Designing a minibinder for an ArsR family transcriptional regulator

Target, an ArsR family transcriptional regulator: MQEQDYRITLDGVPVEEDSIEAVCRSLKAASHPLRLKIMCLLKNTDMTVQEIVDHVGTTQSNVSQHLAIMRDKGLLLSSKVSNRVYYRLSDSHVALLDACSPLK

Starting binder: SEEEEEEEEAFEEVLKAAMELLKEAEKGDIEAGEYAIALISWYLTVFGTDPEQIEILKELAKKATEYIKKALNQ

All structures and binding effects here are computed, not measured, and may be mistaken.

What does Glu31→Tyr/Ile68→Val do to the starting binder, our first parent sequence? These residues sit in helices 2 and 3, and neither touches the target steadily.

Prediction: The mutant is expected to bind more weakly and is dropped. It cannot be placed reliably on the target, so contacts offer no explanation.

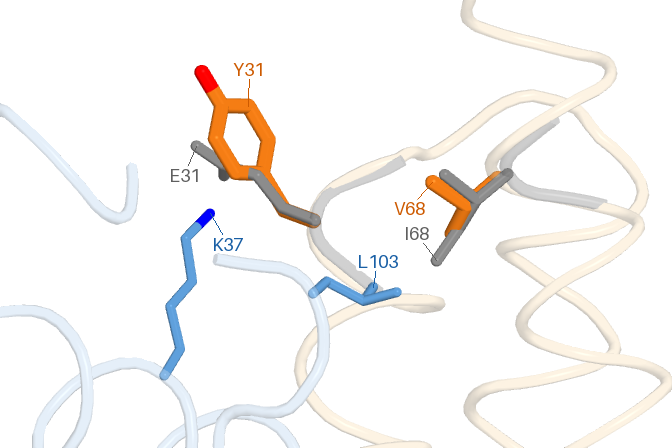
Glu31→Tyr/Ile68→Val overlaid on the parent pose near target Lys37 and Leu103, with old side chains gray, new ones orange and target residues blue. Throughout, dashed lines are the polar contacts of just the one model drawn; the text follows the consensus of the predictions, so the two can differ.

Binder Ala38, in helix 2, just grazes target Cys100, while Thr49, in a loop, has no steady partner. How does Ala38→Met/Thr49→Arg fare?

Prediction: It is predicted to improve binding greatly and becomes the parent sequence. Met38 lies against target Cys40, Leu97 and Cys100, while Arg49 finds no lasting contact. The long, flexible methionine probably fills a hydrophobic space that alanine left open, though the edits are not tested separately.

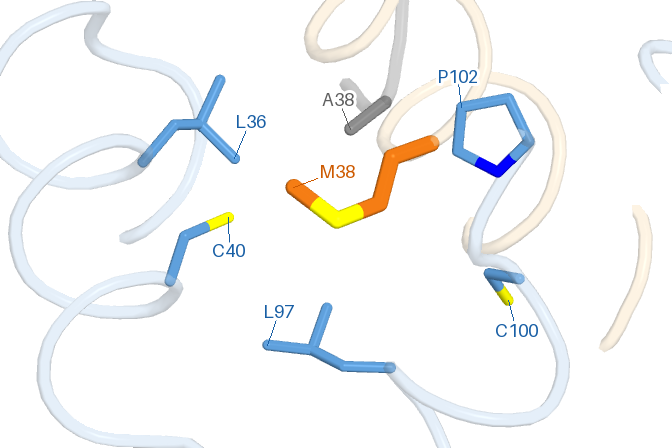
Ala38→Met among target Cys40, Leu97 and Cys100.

What about Ser41→Asn/Trp42→Met in helix 2? Ser41 touches target Cys100, and Trp42 sits among target Ser26, Leu27, Ala30, Met39, His93 and Leu96.

Prediction: The pair is predicted to be deleterious and is not kept. Asn41 hydrogen-bonds to the target backbone at Arg7, Thr9 and Cys100, but Met42 reaches only target Leu27, Leu96 and Cys100. Losing the broad indole ring likely costs more than the new bonds repay.

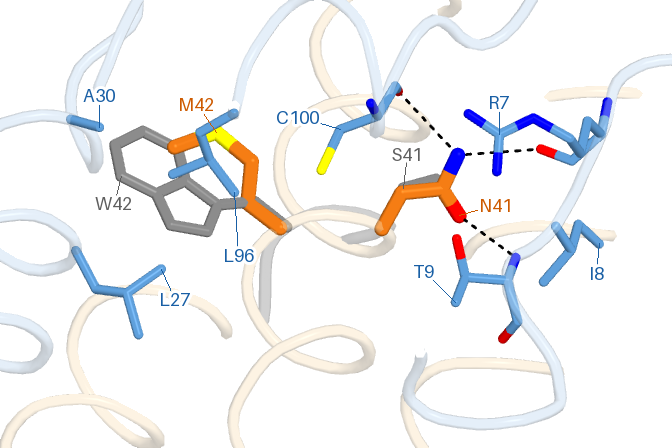
Ser41→Asn/Trp42→Met with target Arg7, Thr9, Leu27, Leu96 and Cys100.

In binder helix 1, Glu7 brushes target Cys24 and Glu13 rests on target Lys28. What follows from Glu7→Lys/Glu13→Pro?

Prediction: Much weaker binding is expected, so the parent sequence stays. Lys7 has no stable contact, and Pro13 only skims target Ser31. Proline lacks a backbone amide hydrogen and may distort the helix, while both edits remove negative charge from a helix facing target Lys28.

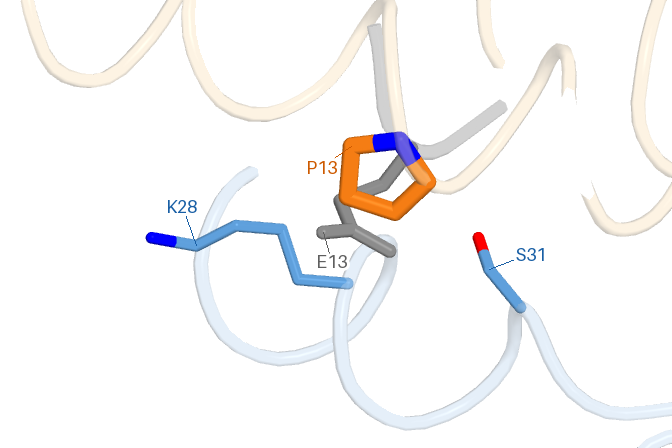
Glu13→Pro beside target Lys28 and Ser31.

How does helix 2 take Tyr43→Phe/Val46→Gln, where Tyr43 leans on target Leu27 and Val46 on target Val23?

Prediction: This is predicted to be highly damaging and is discarded. No dependable bound structure emerges. Polar glutamine may suit the target's valine poorly, but the lost tyrosine hydroxyl could also matter.

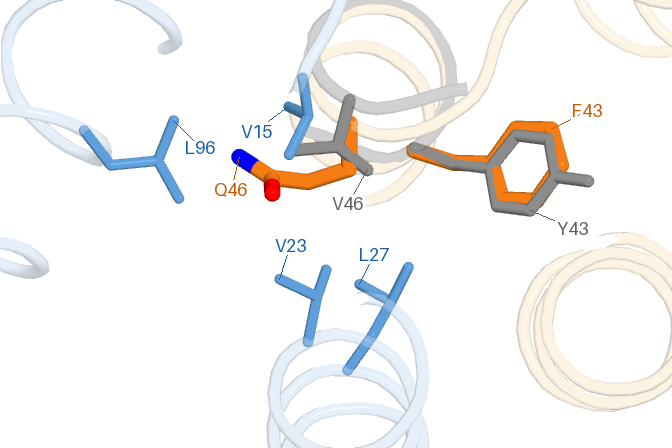
Tyr43→Phe/Val46→Gln overlaid on the parent pose near target Val23 and Leu27.

Binder Glu3, in helix 1, lightly touches target Glu17 and Ile20, and Thr45, in helix 2, grazes target Cys100. What comes of Glu3→Asp/Thr45→Leu?

Prediction: The mutant is predicted to bind more tightly and is the new parent sequence. Asp3 settles against target Ile20 and Leu45 against target Leu10. Binder Glu31 gains a salt bridge to target Lys37, and binder Glu2 no longer sits near the like-charged target Glu21. Leucine's hydrophobic reach is a plausible contributor, though the credit cannot be divided.

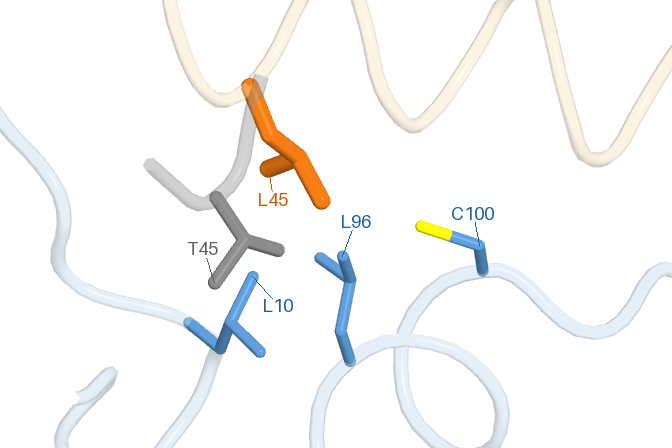
Thr45→Leu with target Leu10, Leu96 and Cys100.

What happens with Glu6→Asn/Ala17→Thr in helix 1? Glu6 touches target Cys24 and forms a salt bridge with target Lys28, while lying near target Glu21. Ala17 rests on target Ser31.

Prediction: The pair is predicted to be advantageous and joins the parent sequence. Thr17 hydrogen-bonds to the backbone of target Ser31 and touches target His32. Asn6 keeps Cys24, giving up both the salt bridge and the like-charge encounter. Elsewhere, binder Met38 gains target Leu36 and binder Glu31 loses its bridge. The hydrogen bond, reduced repulsion or both may account for the gain.

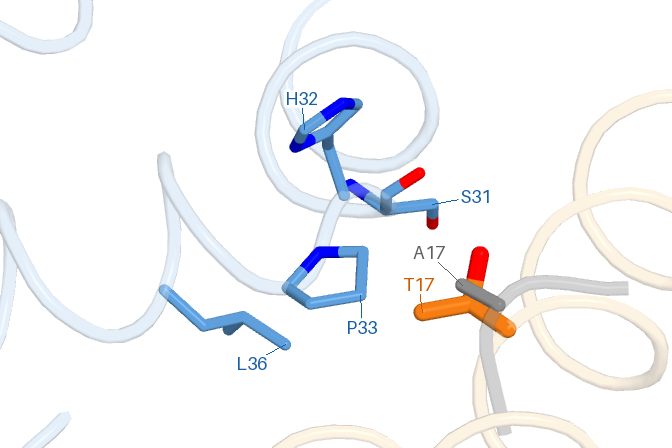
Ala17→Thr beside target Ser31, His32 and Pro33.

With binder Asn6 against target Cys24 and binder Glu9 salt-bridged to target Lys28, what does Asn6→Asp/Glu9→Gln do in helix 1?

Prediction: The effect is predicted to be neutral, and the parent sequence is unchanged. Asp6 still meets Cys24, and Gln9 hydrogen-bonds to Lys28, suggesting that this salt bridge is replaceable.

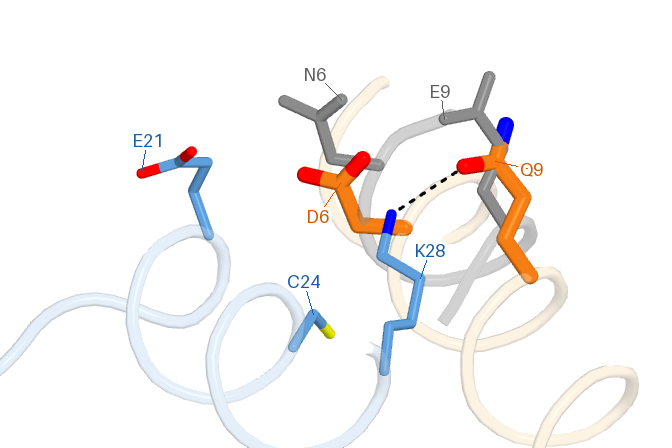
Asn6→Asp/Glu9→Gln with target Glu21, Cys24 and Lys28.

In binder helix 2, Glu34 touches target Pro102, and Tyr35 covers target Leu36, Lys37 and Cys40. How does Glu34→Lys/Tyr35→Leu compare?

Prediction: It is predicted to be tolerated, without a gain, and is not adopted. Lys34 touches target Pro102 and Leu103, while Leu35 retains Leu36 and Lys37. A sizeable aliphatic side chain can apparently do much of the ring's work.

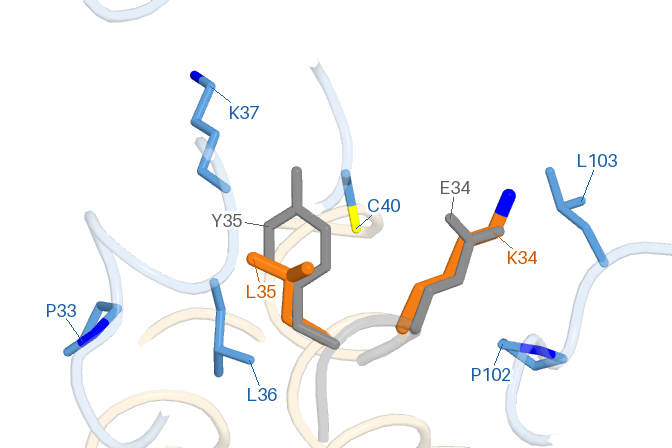
Glu34→Lys/Tyr35→Leu with target Leu36, Lys37, Cys40, Pro102 and Leu103.

What of Phe47→Glu/Thr65→Phe? Phe47, in helix 2, nestles among target Ile20, Val23, Cys24 and Leu27, whereas Thr65, in helix 3, has no regular target contact.

Prediction: These edits are predicted to impair binding severely and are left behind. The mutant's placement is uncertain. Putting a carboxylate into a hydrophobic patch is the likely problem, although Phe65 may contribute.

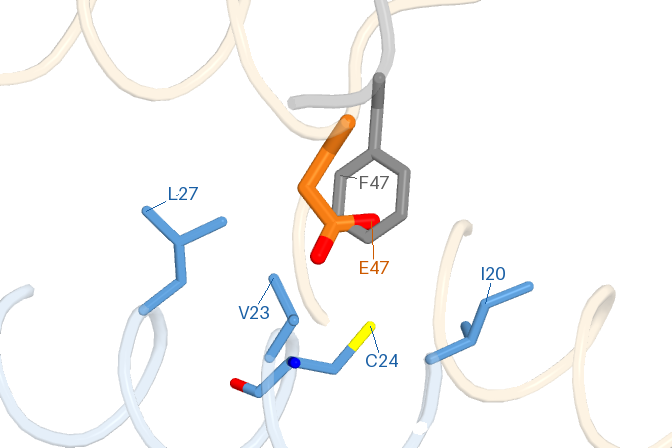
Phe47→Glu overlaid on the parent pose among target Ile20, Val23, Cys24 and Leu27.

Binder Ala10, in helix 1, meets target Cys24, and Leu45, in helix 2, now meets target Leu10 and Val13. What is the effect of Ala10→Leu/Leu45→Ile?

Prediction: The mutant is predicted to bind far more weakly and is set aside. Ile45 keeps the same partners. The new leucine adds target Leu27 and Lys28, but binder Asp3, Asn6 and Phe47 lose target Ile20, Cys24 and Val23, respectively. Its bulk may wedge helix 1 away, though isoleucine's branching could also strain helix 2.

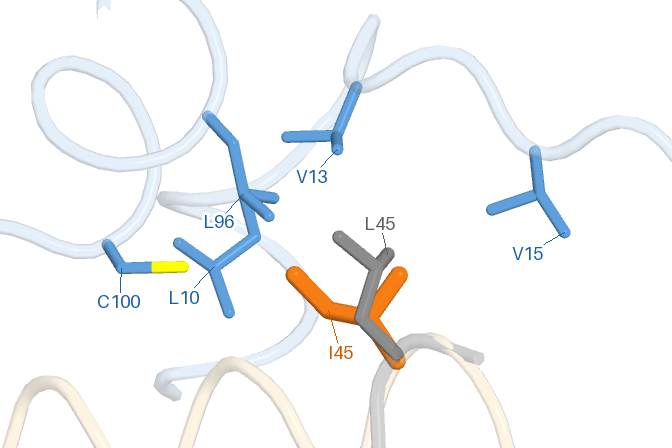
Leu45→Ile near target Leu10, Val13 and Val15.

Where does Glu31→Ser/Met38→Lys lead? In helix 2, Glu31 only brushes target Lys37, and Met38 contacts target Leu36, Cys40, Leu97 and Cys100.

Prediction: The change is predicted to be damaging, and the parent sequence stands. Ser31 has no steady partner, and Lys38 retains only Cys40. Lysine is about as long as methionine, but its charged tip probably resists burial in this nonpolar pocket.

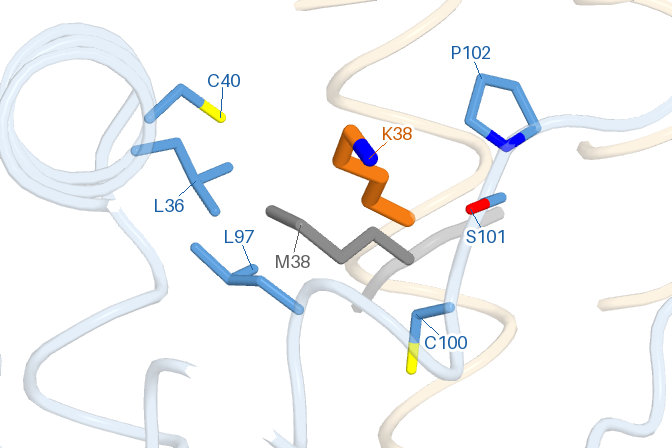
Met38→Lys with target Leu36, Cys40, Leu97 and Cys100.

Binder Tyr35 spans target Leu36, Lys37 and Cys40, while Tyr43, further along helix 2, now just skims target Leu27. What does Tyr35→Ala/Tyr43→Arg bring?

Prediction: Binding is predicted to be strongly impaired, so neither edit is kept. Ala35 scarcely reaches Leu36 and Cys40, and Arg43 still skims Leu27. Binder Met38 and Leu39 also lose target Cys100 and Ser31, respectively. Alanine seems too small to cover this surface, though arginine may share the blame.

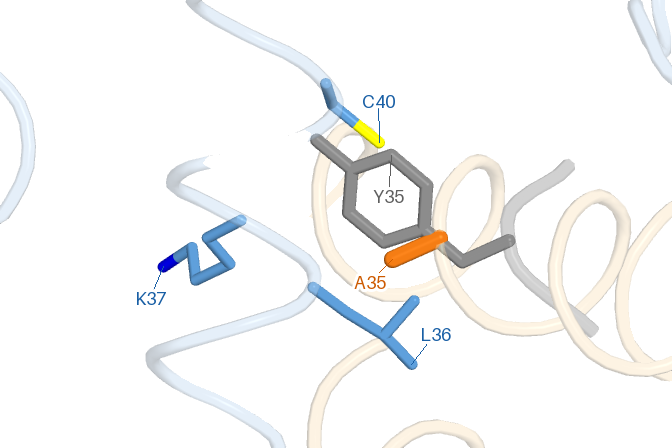
Tyr35→Ala facing target Leu36, Lys37 and Cys40.

And Tyr35→Asn/Phe47→Tyr? Along helix 2, Tyr35 lies over target Leu36, Lys37 and Cys40, and Phe47 over target Ile20, Val23, Cys24 and Leu27.

Prediction: This mutant is predicted to be highly deleterious and is dropped. Asn35 keeps only Leu36, Tyr47 keeps only Leu27, and binder helix 1 loses contacts with Ile20 and Cys24. Both edits add polarity against largely nonpolar surfaces, where shedding water is probably costly.

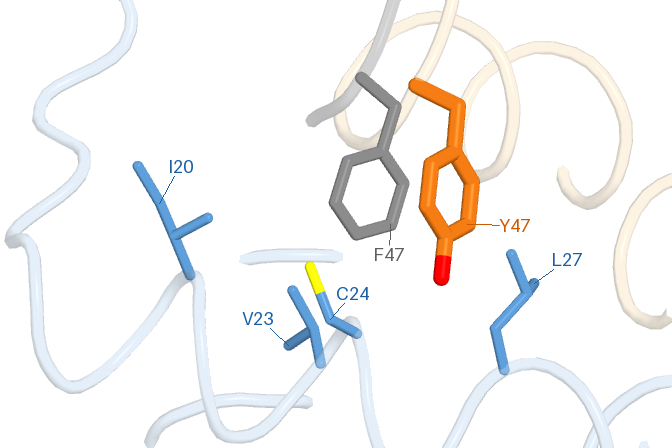
Phe47→Tyr with target Ile20, Val23, Cys24 and Leu27.

In binder helix 2, Leu39 presses against target Ser31 and Leu36, and Tyr43 grazes target Leu27. How does Leu39→Asn/Tyr43→Leu turn out?

Prediction: Far weaker binding is predicted, leaving the parent sequence in place. Without a trustworthy bound structure the cause is unclear, but a shorter, polar asparagine would plausibly forfeit leucine's hydrophobic fit.

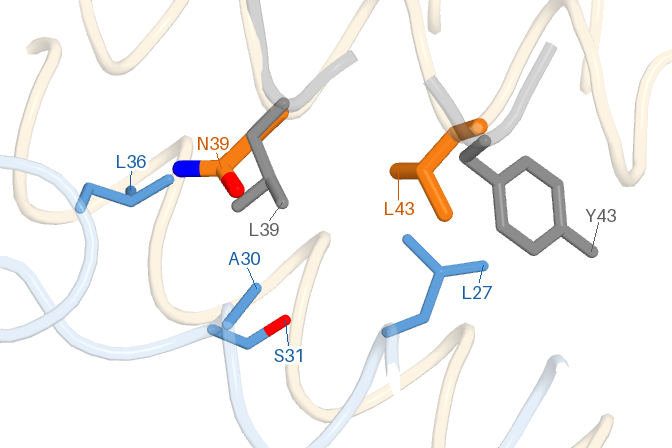
Leu39→Asn/Tyr43→Leu overlaid on the parent pose near target Leu27, Ser31 and Leu36.

What if Thr17→Ala/Met38→Ala restores two starting residues? Thr17 hydrogen-bonds to target Ser31 and touches target His32, while Met38 sits among target Leu36, Cys40, Leu97 and Cys100.

Prediction: The reversal is predicted to be very damaging and is not carried forward. Ala17 touches Ser31 without the hydrogen bond, and Ala38 meets only target Ser101. The emptied pocket and the missing hydroxyl may both matter.

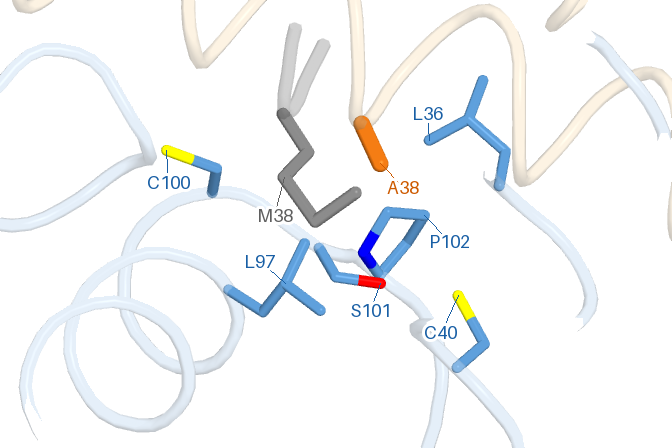
Met38→Ala with target Leu36, Cys40, Leu97, Cys100 and Ser101.

How does Tyr35→Ala/Leu44→Lys affect binding? In helix 2, Tyr35 contacts target Leu36, Lys37 and Cys40, while Leu44 has no consistent target partner.

Prediction: The mutant is expected to bind much more weakly and is rejected. Ala35 retains only Leu36, and Lys44 makes no steady contact. Binder Glu24 gains a salt bridge to target Lys37, but binder Glu34 and Ile37 lose target Pro102. This again suggests that position 35 needs bulk, although Lys44 might also disturb the binder's fold.

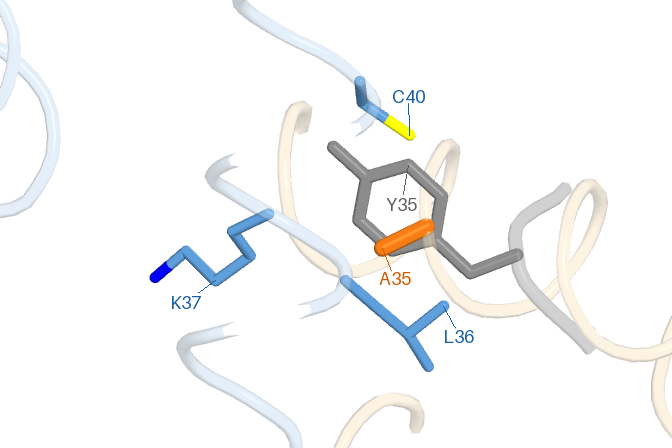
Tyr35→Ala beside target Leu36, Lys37 and Cys40.

The best design overall carries Glu3→Asp/Glu6→Asn/Ala17→Thr/Ala38→Met/Thr45→Leu/Thr49→Arg. It is predicted to bind far more tightly than the start, with a confidently modelled interface.

Final binder: SEDEENEEEAFEEVLKTAMELLKEAEKGDIEAGEYAIMLISWYLLVFGRDPEQIEILKELAKKATEYIKKALNQ

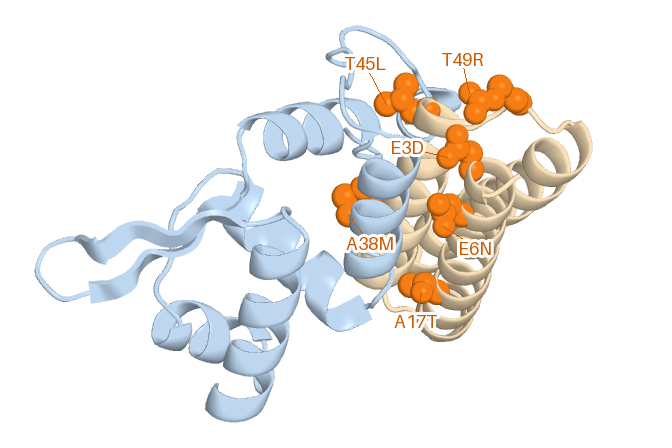
The whole final complex, with the target pale blue, the binder pale orange and side chains that differ from the start as orange spheres.

For this target, the predictions favor a large hydrophobic face on binder helix 2. It places Met38 among target Leu36, Cys40, Leu97 and Cys100, Trp42 between target Leu27 and Leu96, and Phe47 on target Ile20, Val23, Cys24 and Leu27. Nonpolar Leu39, Leu45 and Val46 extend that face, along with a bulky tyrosine or leucine at position 35. On binder helix 1, they favor a small Ala10 and a threonine at position 17 that can hydrogen-bond to the backbone of target Ser31, while positions 6 and 9 accept some polar alternatives.

Because every edit came paired, these preferences are inferences. With that caution, the predictions argue against charged or polar groups in the hydrophobic patches, sharply shrinking the large side chains that fill them, crowding binder position 10 and placing proline within helix 1. They also favor preserving hydrophobic packing over trading it for extra hydrogen bonds or salt bridges.